Tuning a minibinder against a Serratia DsbA family protein

The starting design is a 65-residue minibinder, a helix followed by five strands, set against a DsbA family protein from Serratia. Its last two strands and its tail lie along the target's loops, while the helix and earlier strands add contacts around them. All the structures and binding effects described here come from computation, and none is a laboratory measurement.

The target sequence: MQPAEAESLSFISPEKIEQSPLQDDNTIVEVFSYACHYCEVNESGVAELEKRLPAGAKLVRLHLSDDSQAGMAAFAPLFATLTIMGIEAQHRPAAYRAIIKENLNLADDKQLSAWLTANGIDEAAYRQARESERVKALLAHMTAVSRYYQINATPSFIVNRKWLALQDREFSAFSRQLLSLLQHDKPLVPRCACSRFGGIWPGATAWTRWPAYRLPVPGWATA

The starting binder: MNRFERRLEELVEEGKYVLVLQRPDETGYKVFRDVRSGRYYAIDKDGIFYFYNDEEEKWYAIQAR

The two are predicted to dock like this:
């Protein structure tokens, strides 16, 4: 499956869905990274989305993972271990803060040990869980998901094993899109983007309508 | 070069996207327009990828890997 290159929403054909490592329909899966600023910023929105799920549906978080265990994928073992220990949600804010705000490398053994101690996590229990078959299986699963869906950015949202969505609007509006994909298997009808009234995308002058003085600045776009 | 930037440049080479702005300053912003849909995309030198929402008149960012 490939997003339509830079499109914010894509769809896996029915004949390929059987190959997906995801087994459950009626789910929204967020693929994220502890190193991802935009994942951290949207955590309250994801929590609100989870509260609004219809009965029987669930939200699942998976960390971005690959065989390199580098870059944004470097913290998949931390996520998997905390998850198997049943404490990931409790410590997620501290993990984000350490990696993003404090610029700590929690993939480095010494820095991880200091962080575990500072957050009251039993290091011996953590190390034992890290080597468990359950953590190995979760890591393999996250790697398979990241590979199959060709996750190129975070956060990425997989709905019903077949929709891949990237945030292209305010998060509460984006959540309504995710819920429509989940419940109705189709995108929302576009809000009246009739700001392009006249029935055309402005081909001849489209880029000149764009407010030039509001060009993206690093870290600005979601404010 | 991240995957999104590489793909955007391929789409420009194929004539499907047009590079409409490139800042030479420290931000390194490149802004692209999809010829067919009229939608705008941007990327900066740090690998942040942006969607422009015409209705809200705002950019939304994701972290390219």
């Amino acid at each position: 499956m490939q997003p339509a290159e830079a499109e914010s929403l894509s769809f896996i054909s029915p004949e390929k869905i059987e190959q997906s490592p995801l087994q459950d329909d009626n789910t929204i899966v967020e693929v994220f990274s502890y190193a991802c600023h935009y994942c951290e910023v949207n955590e309250s929105g994801v929590a609100e989305l989870e509260k609004r799920l219809p009965a029987g549906a669930k939200l699942v978080r998976l960390h971005l993972s690959d065989d390199s265990q580098a870059g944004m994928a470097a913290f998949a073992p931390l996520f998997a271990t905390l998850t198997i220990m049943g404490i990931e949600a409790q410590h997620r804010p501290a993990a984000y803060r350490a990696i993003i705000k404090e610029n700590l490398n929690l993939a480095d053994d010494k820095q991880l040990s200091a962080w575990l101690t500072a957050n009251g996590i039993d290091e011996a229990a953590y190390r034992q869980a890290r080597e468990s078959e359950r953590v190995k299986a979760l890591l393999a699963h996250m790697t398979a998901v990241s590979r199959y869906y060709q996750i190129n950015a975070t956060p990425s949202f997989i709905v019903n094993r077949k929709w891949l969505a990237l945030q292209d609007r305010e998060f509460s509006a984006f959540s309504r899109q995710l819920l429509s994909l989940l419940q109705h298997d189709k995108p929302l009808v576009p809000r009246c983007a009739c700001s392009r009234f006249g029935g055309i995308w402005p081909g001849a002058t489209a880029w000149t309508r764009w407010p030039a003085y509001r060009l993206p600045v690093p870290g600005w776009a979601t404010a | 070069m991240n995957r999104f930037e590489r793909r955007l440049e391929e789409l420009v080479e194929e004539g499907k996207y047009v590079l409409v702005l490139q800042r030479p300053d420290e931000t390194g912003y490149k802004v692209f327009r999809d010829v067919r849909s009229g939608r705008y995309y941007a990327i900066d030198k740090d690998g942040i990828f942006y969607f422009y929402n015409d209705e809200e008149e705002k950019w939304y960012a994701i972290q390219a890997r």

The binder's Q63 and R65 form backbone-to-backbone hydrogen bonds with the target's T154 and N152. Binder residues F51, N53 and Y60 meet the target loop running from L166 to E170, and I48 and A61 rest against the target's Y38. Each variant is built from the running best, initially this design, and compared with it.

What happens with L21I and A61I? L21, on the first strand, touches the target's L215, and A61, on the fifth, sits against the target's Y38. Predicted binding is far weaker, and the starting design stays. The variant has no reliable pose. A branched isoleucine may crowd the tyrosine where an alanine methyl fits, though either change could be responsible.

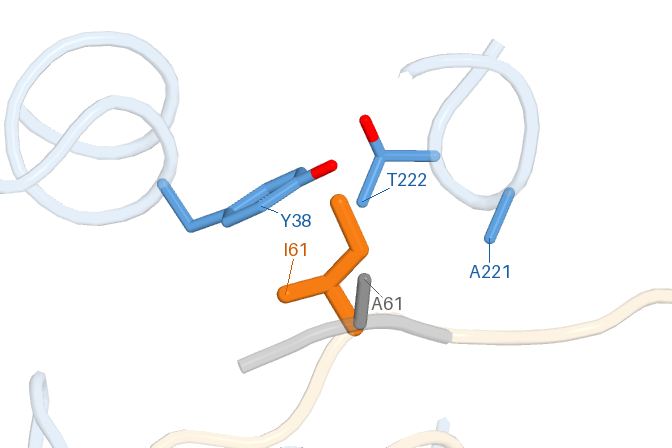
A61I near the target's Y38, overlaid on the earlier pose, with the old side chain gray, the new one orange and target residues blue. These views use one predicted model apiece and draw its polar contacts as dashes; the description keeps to bonds found in a majority of the models.

How do D54W and Q63T fare? The loop residue D54 only grazes the target's R196, while Q63, on the fifth strand, lies against target M72 and pairs with the T154 backbone. This variant is far inferior by the score and cannot be placed with confidence. Threonine, shorter and branched near the backbone, might fit poorly here, but the bulky new tryptophan is also a suspect.

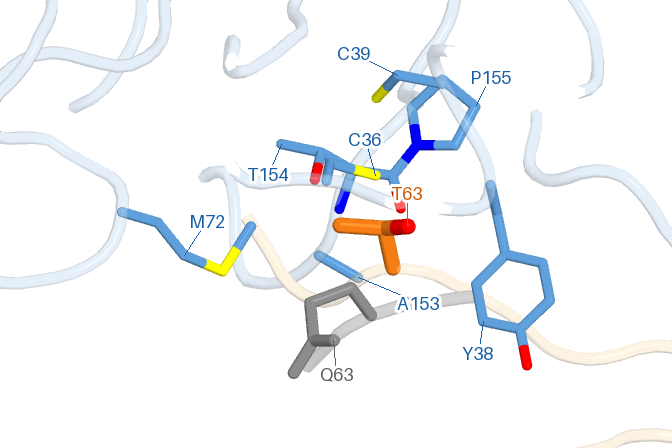
Q63T overlaid on the earlier pose, near the target's M72, T154 and P155.

What about R7H with A61F? R7, in the helix, forms a salt bridge with the target's E5, and A61 meets the target's Y38. Predicted binding is much weaker, with no dependable pose to inspect. Histidine is short and mostly neutral, so it probably gives up the salt bridge, and a phenyl ring may need more room than position 61 offers.

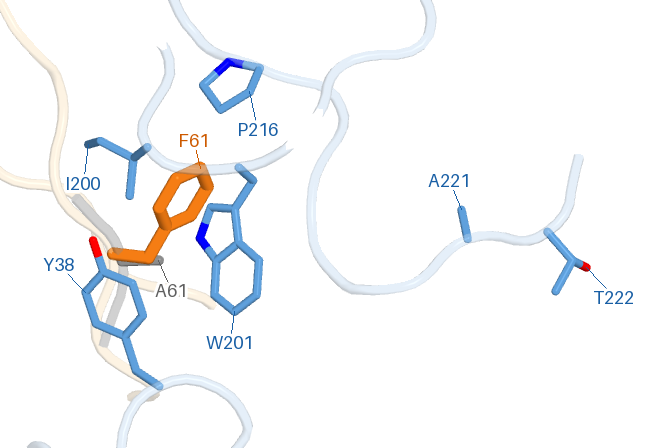
A61F among the target's Y38, I200, W201 and P216.

What do R3L and Y60K do? The helix residue R3 touches the target's N152. Y60, on the fifth strand, lies along target D168, R169 and E170 and hydrogen bonds to the E170 backbone. By the score the pair is far inferior, and its placement is uncertain. Lysine might seem suited to an acidic loop, but it lacks tyrosine's broad ring and hydroxyl, which may matter more.

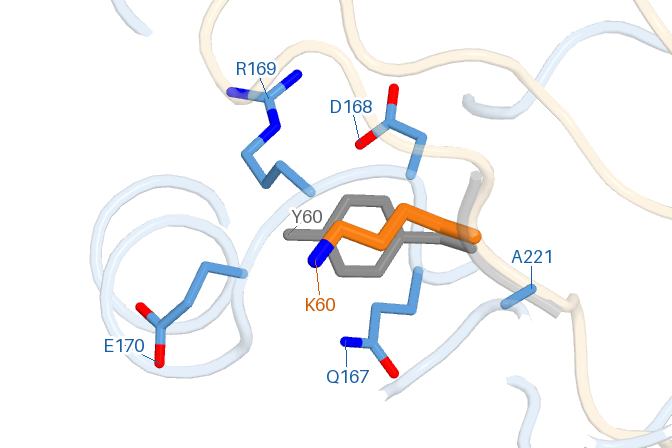
Y60K overlaid on the earlier pose, beside the target's D168, R169 and E170.

Where do L21S and I48M lead? L21 contacts the target's L215, and I48, on the fourth strand, contacts the target's Y38. The score is about level, so the starting design remains the running best. M48 still reaches Y38, while S21 has no lasting partner. The binder shifts, separating its Y29, Y40 and Y41 from target P216, W210 and A6, respectively. Those contacts, like that of L21, appear dispensable.

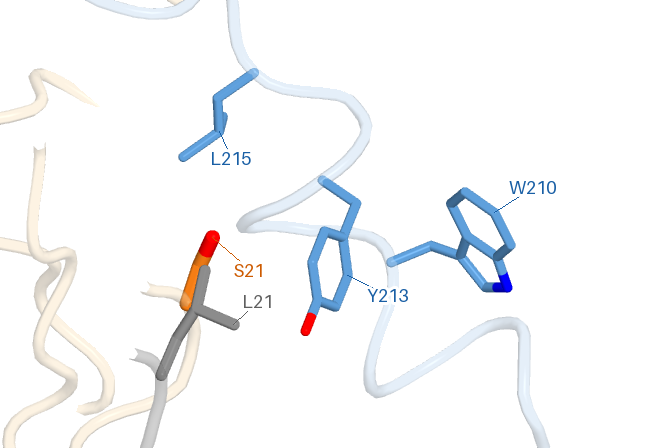
L21S with the target's W210, Y213 and L215.

What if the helix takes F4Q and R7S? F4 lies against the target's N152 and A153, and R7 pairs with the target's E5. Predicted binding is weaker, and no trustworthy pose emerges. Losing a hydrophobic ring or losing a charge pair could each account for this.

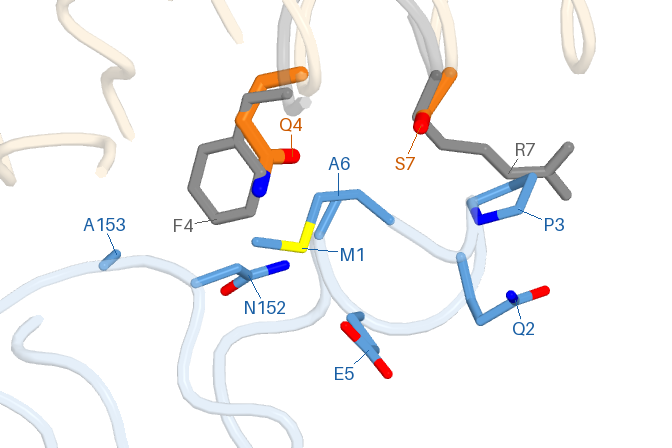
F4Q and R7S near the target's E5, N152 and A153.

How does the binder respond to Y29K and F51I? Y29, in a loop, covers target P216, V217 and P218 and hydrogen bonds to the backbone there. F51, on the fourth strand, touches target E7, S8, L166 and D168. The variant is superior by the score and becomes the running best. K29 now leans on the target's W220, and I51 retains S8, L166 and D168.

The pose moves too. Binder R39 gains a hydrogen bond to target S8 and a salt bridge with D168, while binder Y40, Y41 and Y50 leave target W210, A6 and P216. The smaller isoleucine may let the sheet settle so that R39 can reach, although neither change is tested alone.

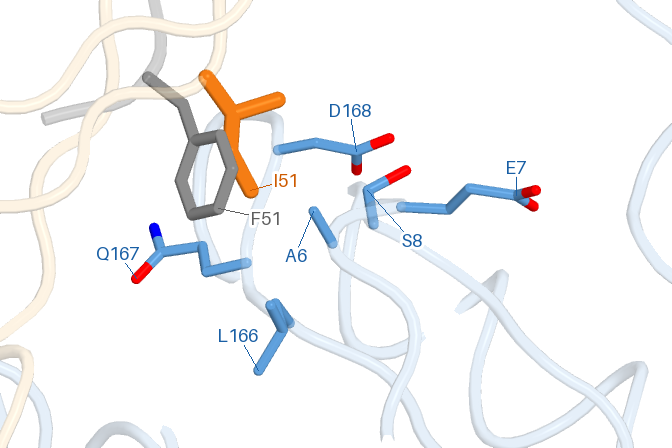
F51I amid the target's E7, S8, L166 and D168.

What follows from R33P and I51A? R33, on the second strand, has no consistent target contact, and I51 sits among target S8, L166 and D168. Predicted binding is far weaker, and the pose is unresolved. Proline removes a backbone hydrogen bond donor and could disturb the sheet, while alanine may leave a gap beside L166.

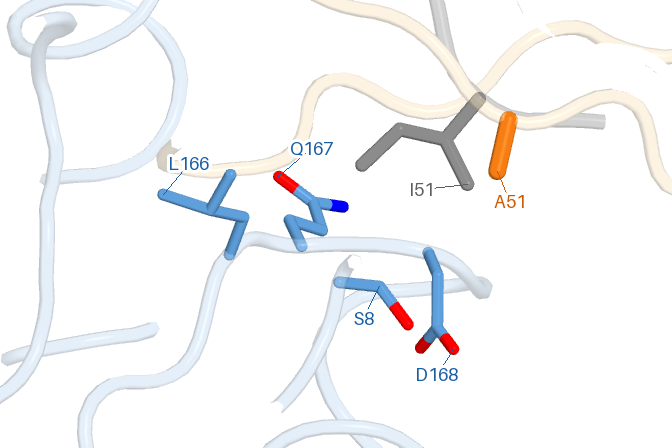
I51A overlaid on the earlier pose, with the target's S8, L166 and D168.

How do R39Y and R65T compare? R39, on the third strand, bonds to target S8 and D168. R65, at the tail's tip, touches target L64 and N152, forms a salt bridge with D66 and hydrogen bonds to the I151 and N152 backbones. The variant is far inferior by the score and lacks a reliable pose. Neither replacement is charged, so giving up both salt bridges at once is a plausible cost.

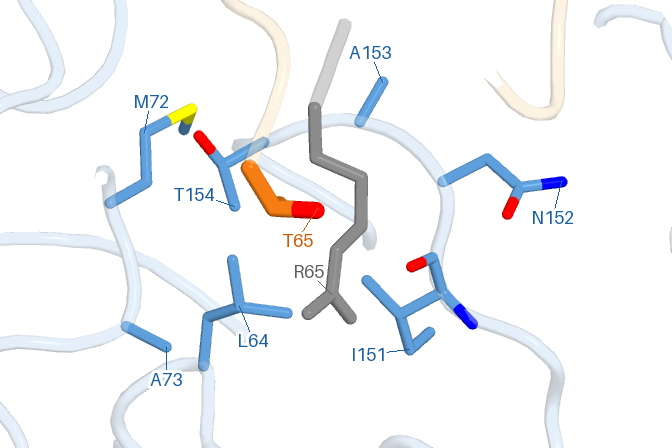
R65T overlaid on the earlier pose, near the target's L64, M72 and N152.

What is the effect of W59I and R65V? W59, on the fifth strand, rests against target W210, L215 and P216, while R65 spans target L64, D66, I151 and N152. Predicted binding comes out much weaker, with the placement in doubt. Isoleucine may be unable to replace tryptophan's wide nonpolar face, but this pair alone cannot assign the blame.

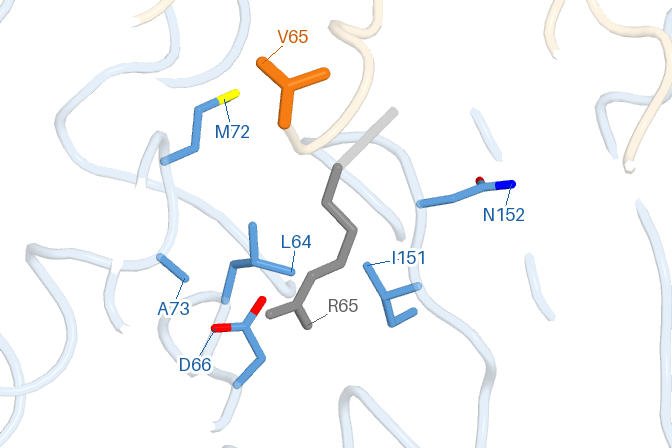
R65V beside the target's L64, D66, M72 and N152.

What comes of R23M and F49W? The loop residue R23 just brushes target T208, W220 and A223, and F49, on the fourth strand, skims target A6 and L166. The result is inferior by the score. In a shifted pose, W49 presses against target A6, A153 and L166, binder Y41 regains A6, and M23 hardly reaches target L215. The added contacts do not explain the decline.

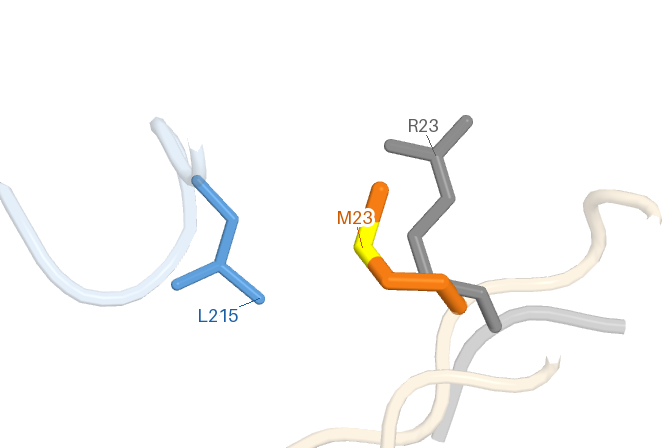
R23M near the target's L215, with the old binder overlaid on the new pose.

And G38S with N53L? G38, on the third strand, makes no regular contact with the target, whereas N53, on the fourth, hydrogen bonds to the target's D168 backbone. Predicted binding is far weaker, and no pose is convincing. Leucine's side chain cannot form a hydrogen bond, and replacing glycine might also strain the binder's own backbone.

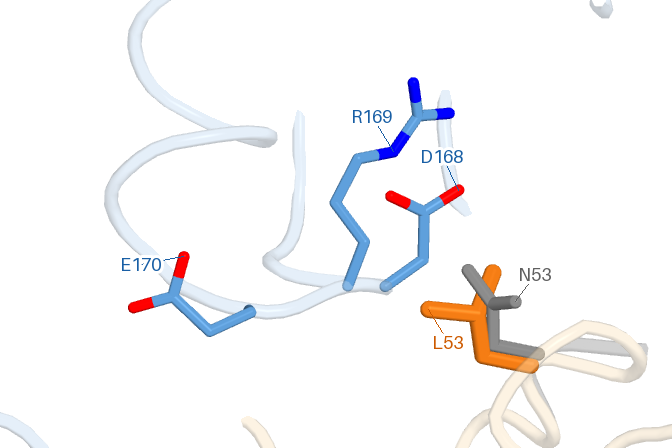
N53L overlaid on the earlier pose, alongside the target's D168, R169 and E170.

What happens with Y40F and I51N? Y40, on the third strand, touches the target's W201, and I51 meets target S8, L166 and D168. This variant is far inferior by the score, without a well-defined pose. Y40F removes only a hydroxyl, so a polar amide next to the nonpolar L166 seems the likelier problem, though that is an inference.

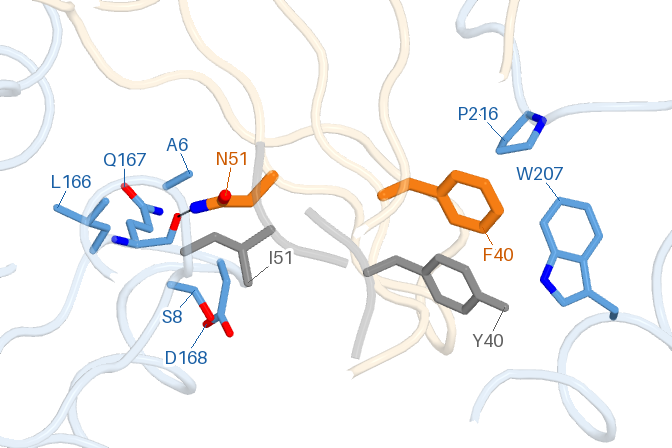
I51N and Y40F with the target's S8, L166, D168 and W207.

How do F4M and R36Y fare? In the running best, F4 lies against target N152 and L166, and the loop residue R36 has no stable partner on the target. Predicted binding is far stronger, and both changes are carried forward. M4 touches target A6 and N152, while Y36 also lacks a steady contact. As the pose adjusts, binder R65 comes to rest against target I151, and binder E56 loses its hydrogen bond to target E170. Flexible methionine may seat the helix better than a rigid ring, but these modest differences do not fully explain so large a gain.

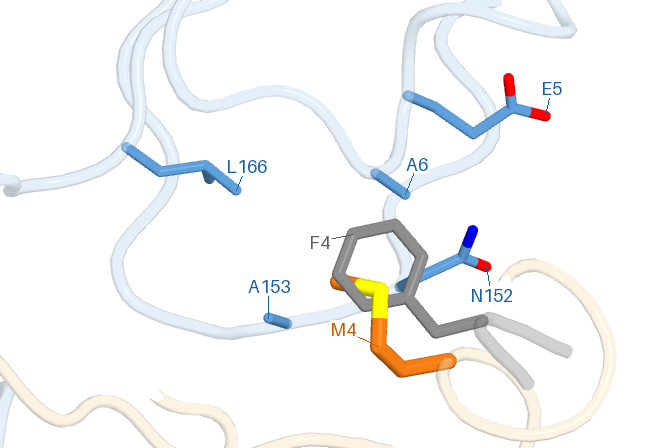
F4M near the target's A6, N152 and L166.

What do D54E and R65K do? D54 has no lasting target contact, while R65 touches target L64, I151 and N152, pairs with D66 and bonds to the I151 and N152 backbones. The variant is inferior by the score. The pose shifts, and E54 remains unengaged. K65 keeps the salt bridge and the N152 backbone bond but lets go of I151, suggesting that positive charge alone is not what this site rewards.

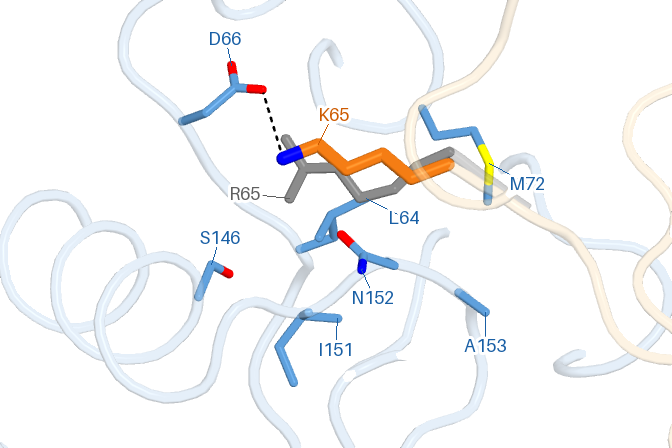
R65K among the target's L64, D66, I151 and N152.

Where do M4H and R23L lead? M4 contacts target A6 and N152, and R23 now lies against target W220 and A223. Predicted binding is much weaker. H4 only grazes N152, and L23 finds no steady partner. The binder moves, gaining contacts around target A6, but its V31, I62 and R65 stop packing against target W220, P155 and I151, respectively. Polar histidine may suit position 4 poorly, consistent with the earlier glutamine variant, though losing R23 could also contribute.

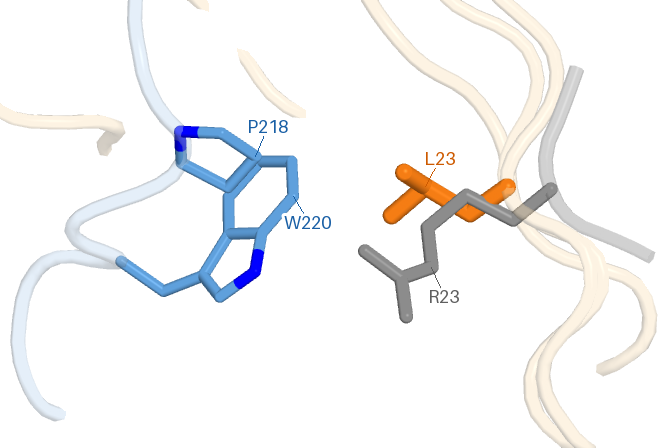
R23L near the target's P218 and W220, with the old binder overlaid on the new pose.

What about K29L with R65V? K29 leans on the target's W220, and R65 holds its network with target L64, D66, I151 and N152. The variant is superior by the score and takes over as the running best. L29 has no persistent contact. V65 nestles among target L64, M72, N152 and A153 and keeps the backbone bond to N152, which needs no particular side chain.

In the shifted pose, binder R3 inherits the salt bridge to target D66 and the hydrogen bond to I151. The work seems to be divided, with valine covering nonpolar surface and the helix supplying charge. R65V also appeared in the far inferior variant with W59I, which points suspicion at W59I, although the backgrounds differ.

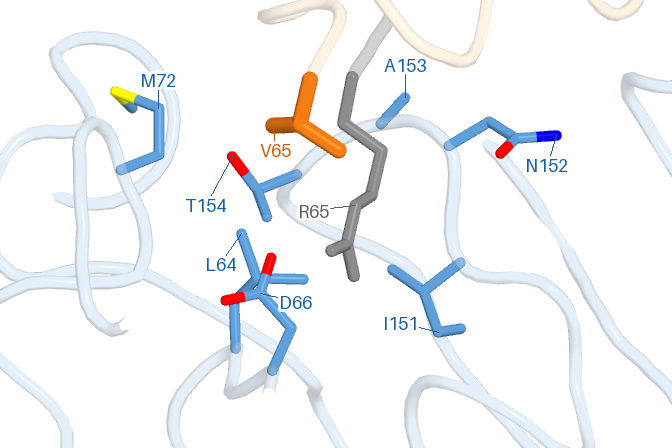
R65V with the target's L64, D66, M72, N152 and A153.

How does the binder respond to R33L and Y60E? R33 lightly brushes the target's F197, while Y60 still lies along target D168 to E170 and bonds to the E170 backbone. Predicted binding is far weaker, the pose is uncertain, and the running best stands. Glutamate gives up the ring and may be repelled by D168 and E170. Since the lysine variant also suffers, losing tyrosine is the simpler shared explanation.

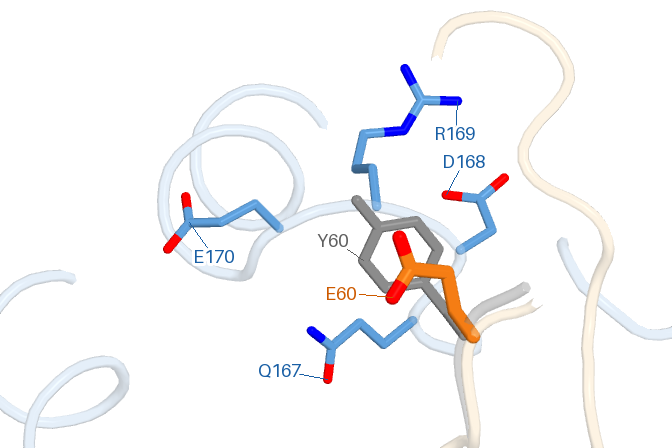
Y60E overlaid on the earlier pose, next to the target's D168, R169 and E170.

The best design overall is the one reached with K29L and R65V. Relative to the start it carries F4M, Y29L, R36Y, F51I and R65V. It is far superior to the start by the score, and its interface is predicted with confidence.

Its sequence: MNRMERRLEELVEEGKYVLVLQRPDETGLKVFRDVYSGRYYAIDKDGIFYIYNDEEEKWYAIQAV

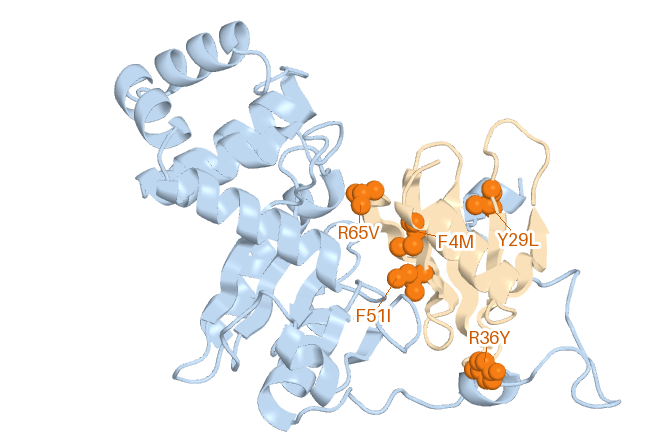
The whole final complex, with the target pale blue, the binder pale orange and side chains that differ from the start as orange spheres.

So what does this target want from a binder? The predictions favor a fifth strand and tail that pair with the target's backbone at N152 and T154, using binder Q63 and V65, with I62 against target A153, P155 and L166. Compact, nonpolar valine suits position 65 when binder R3 supplies the charge for target D66. Along the target's L166 to E170 loop, they favor a medium-sized hydrophobic residue at binder position 51, arginine at 39, a hydrogen-bonding asparagine at 53 and tyrosine at 60. Methionine at 4, tryptophan at 59, isoleucine or methionine at 48 and a small alanine at 61 round out the surface.

Because the changes come in pairs, each preference is an inference. With that caution, the predictions argue against bulk at binder position 61, polar residues at 4 or 51, alanine at 51, either charge at 60, threonine at 63 and proline within the sheet.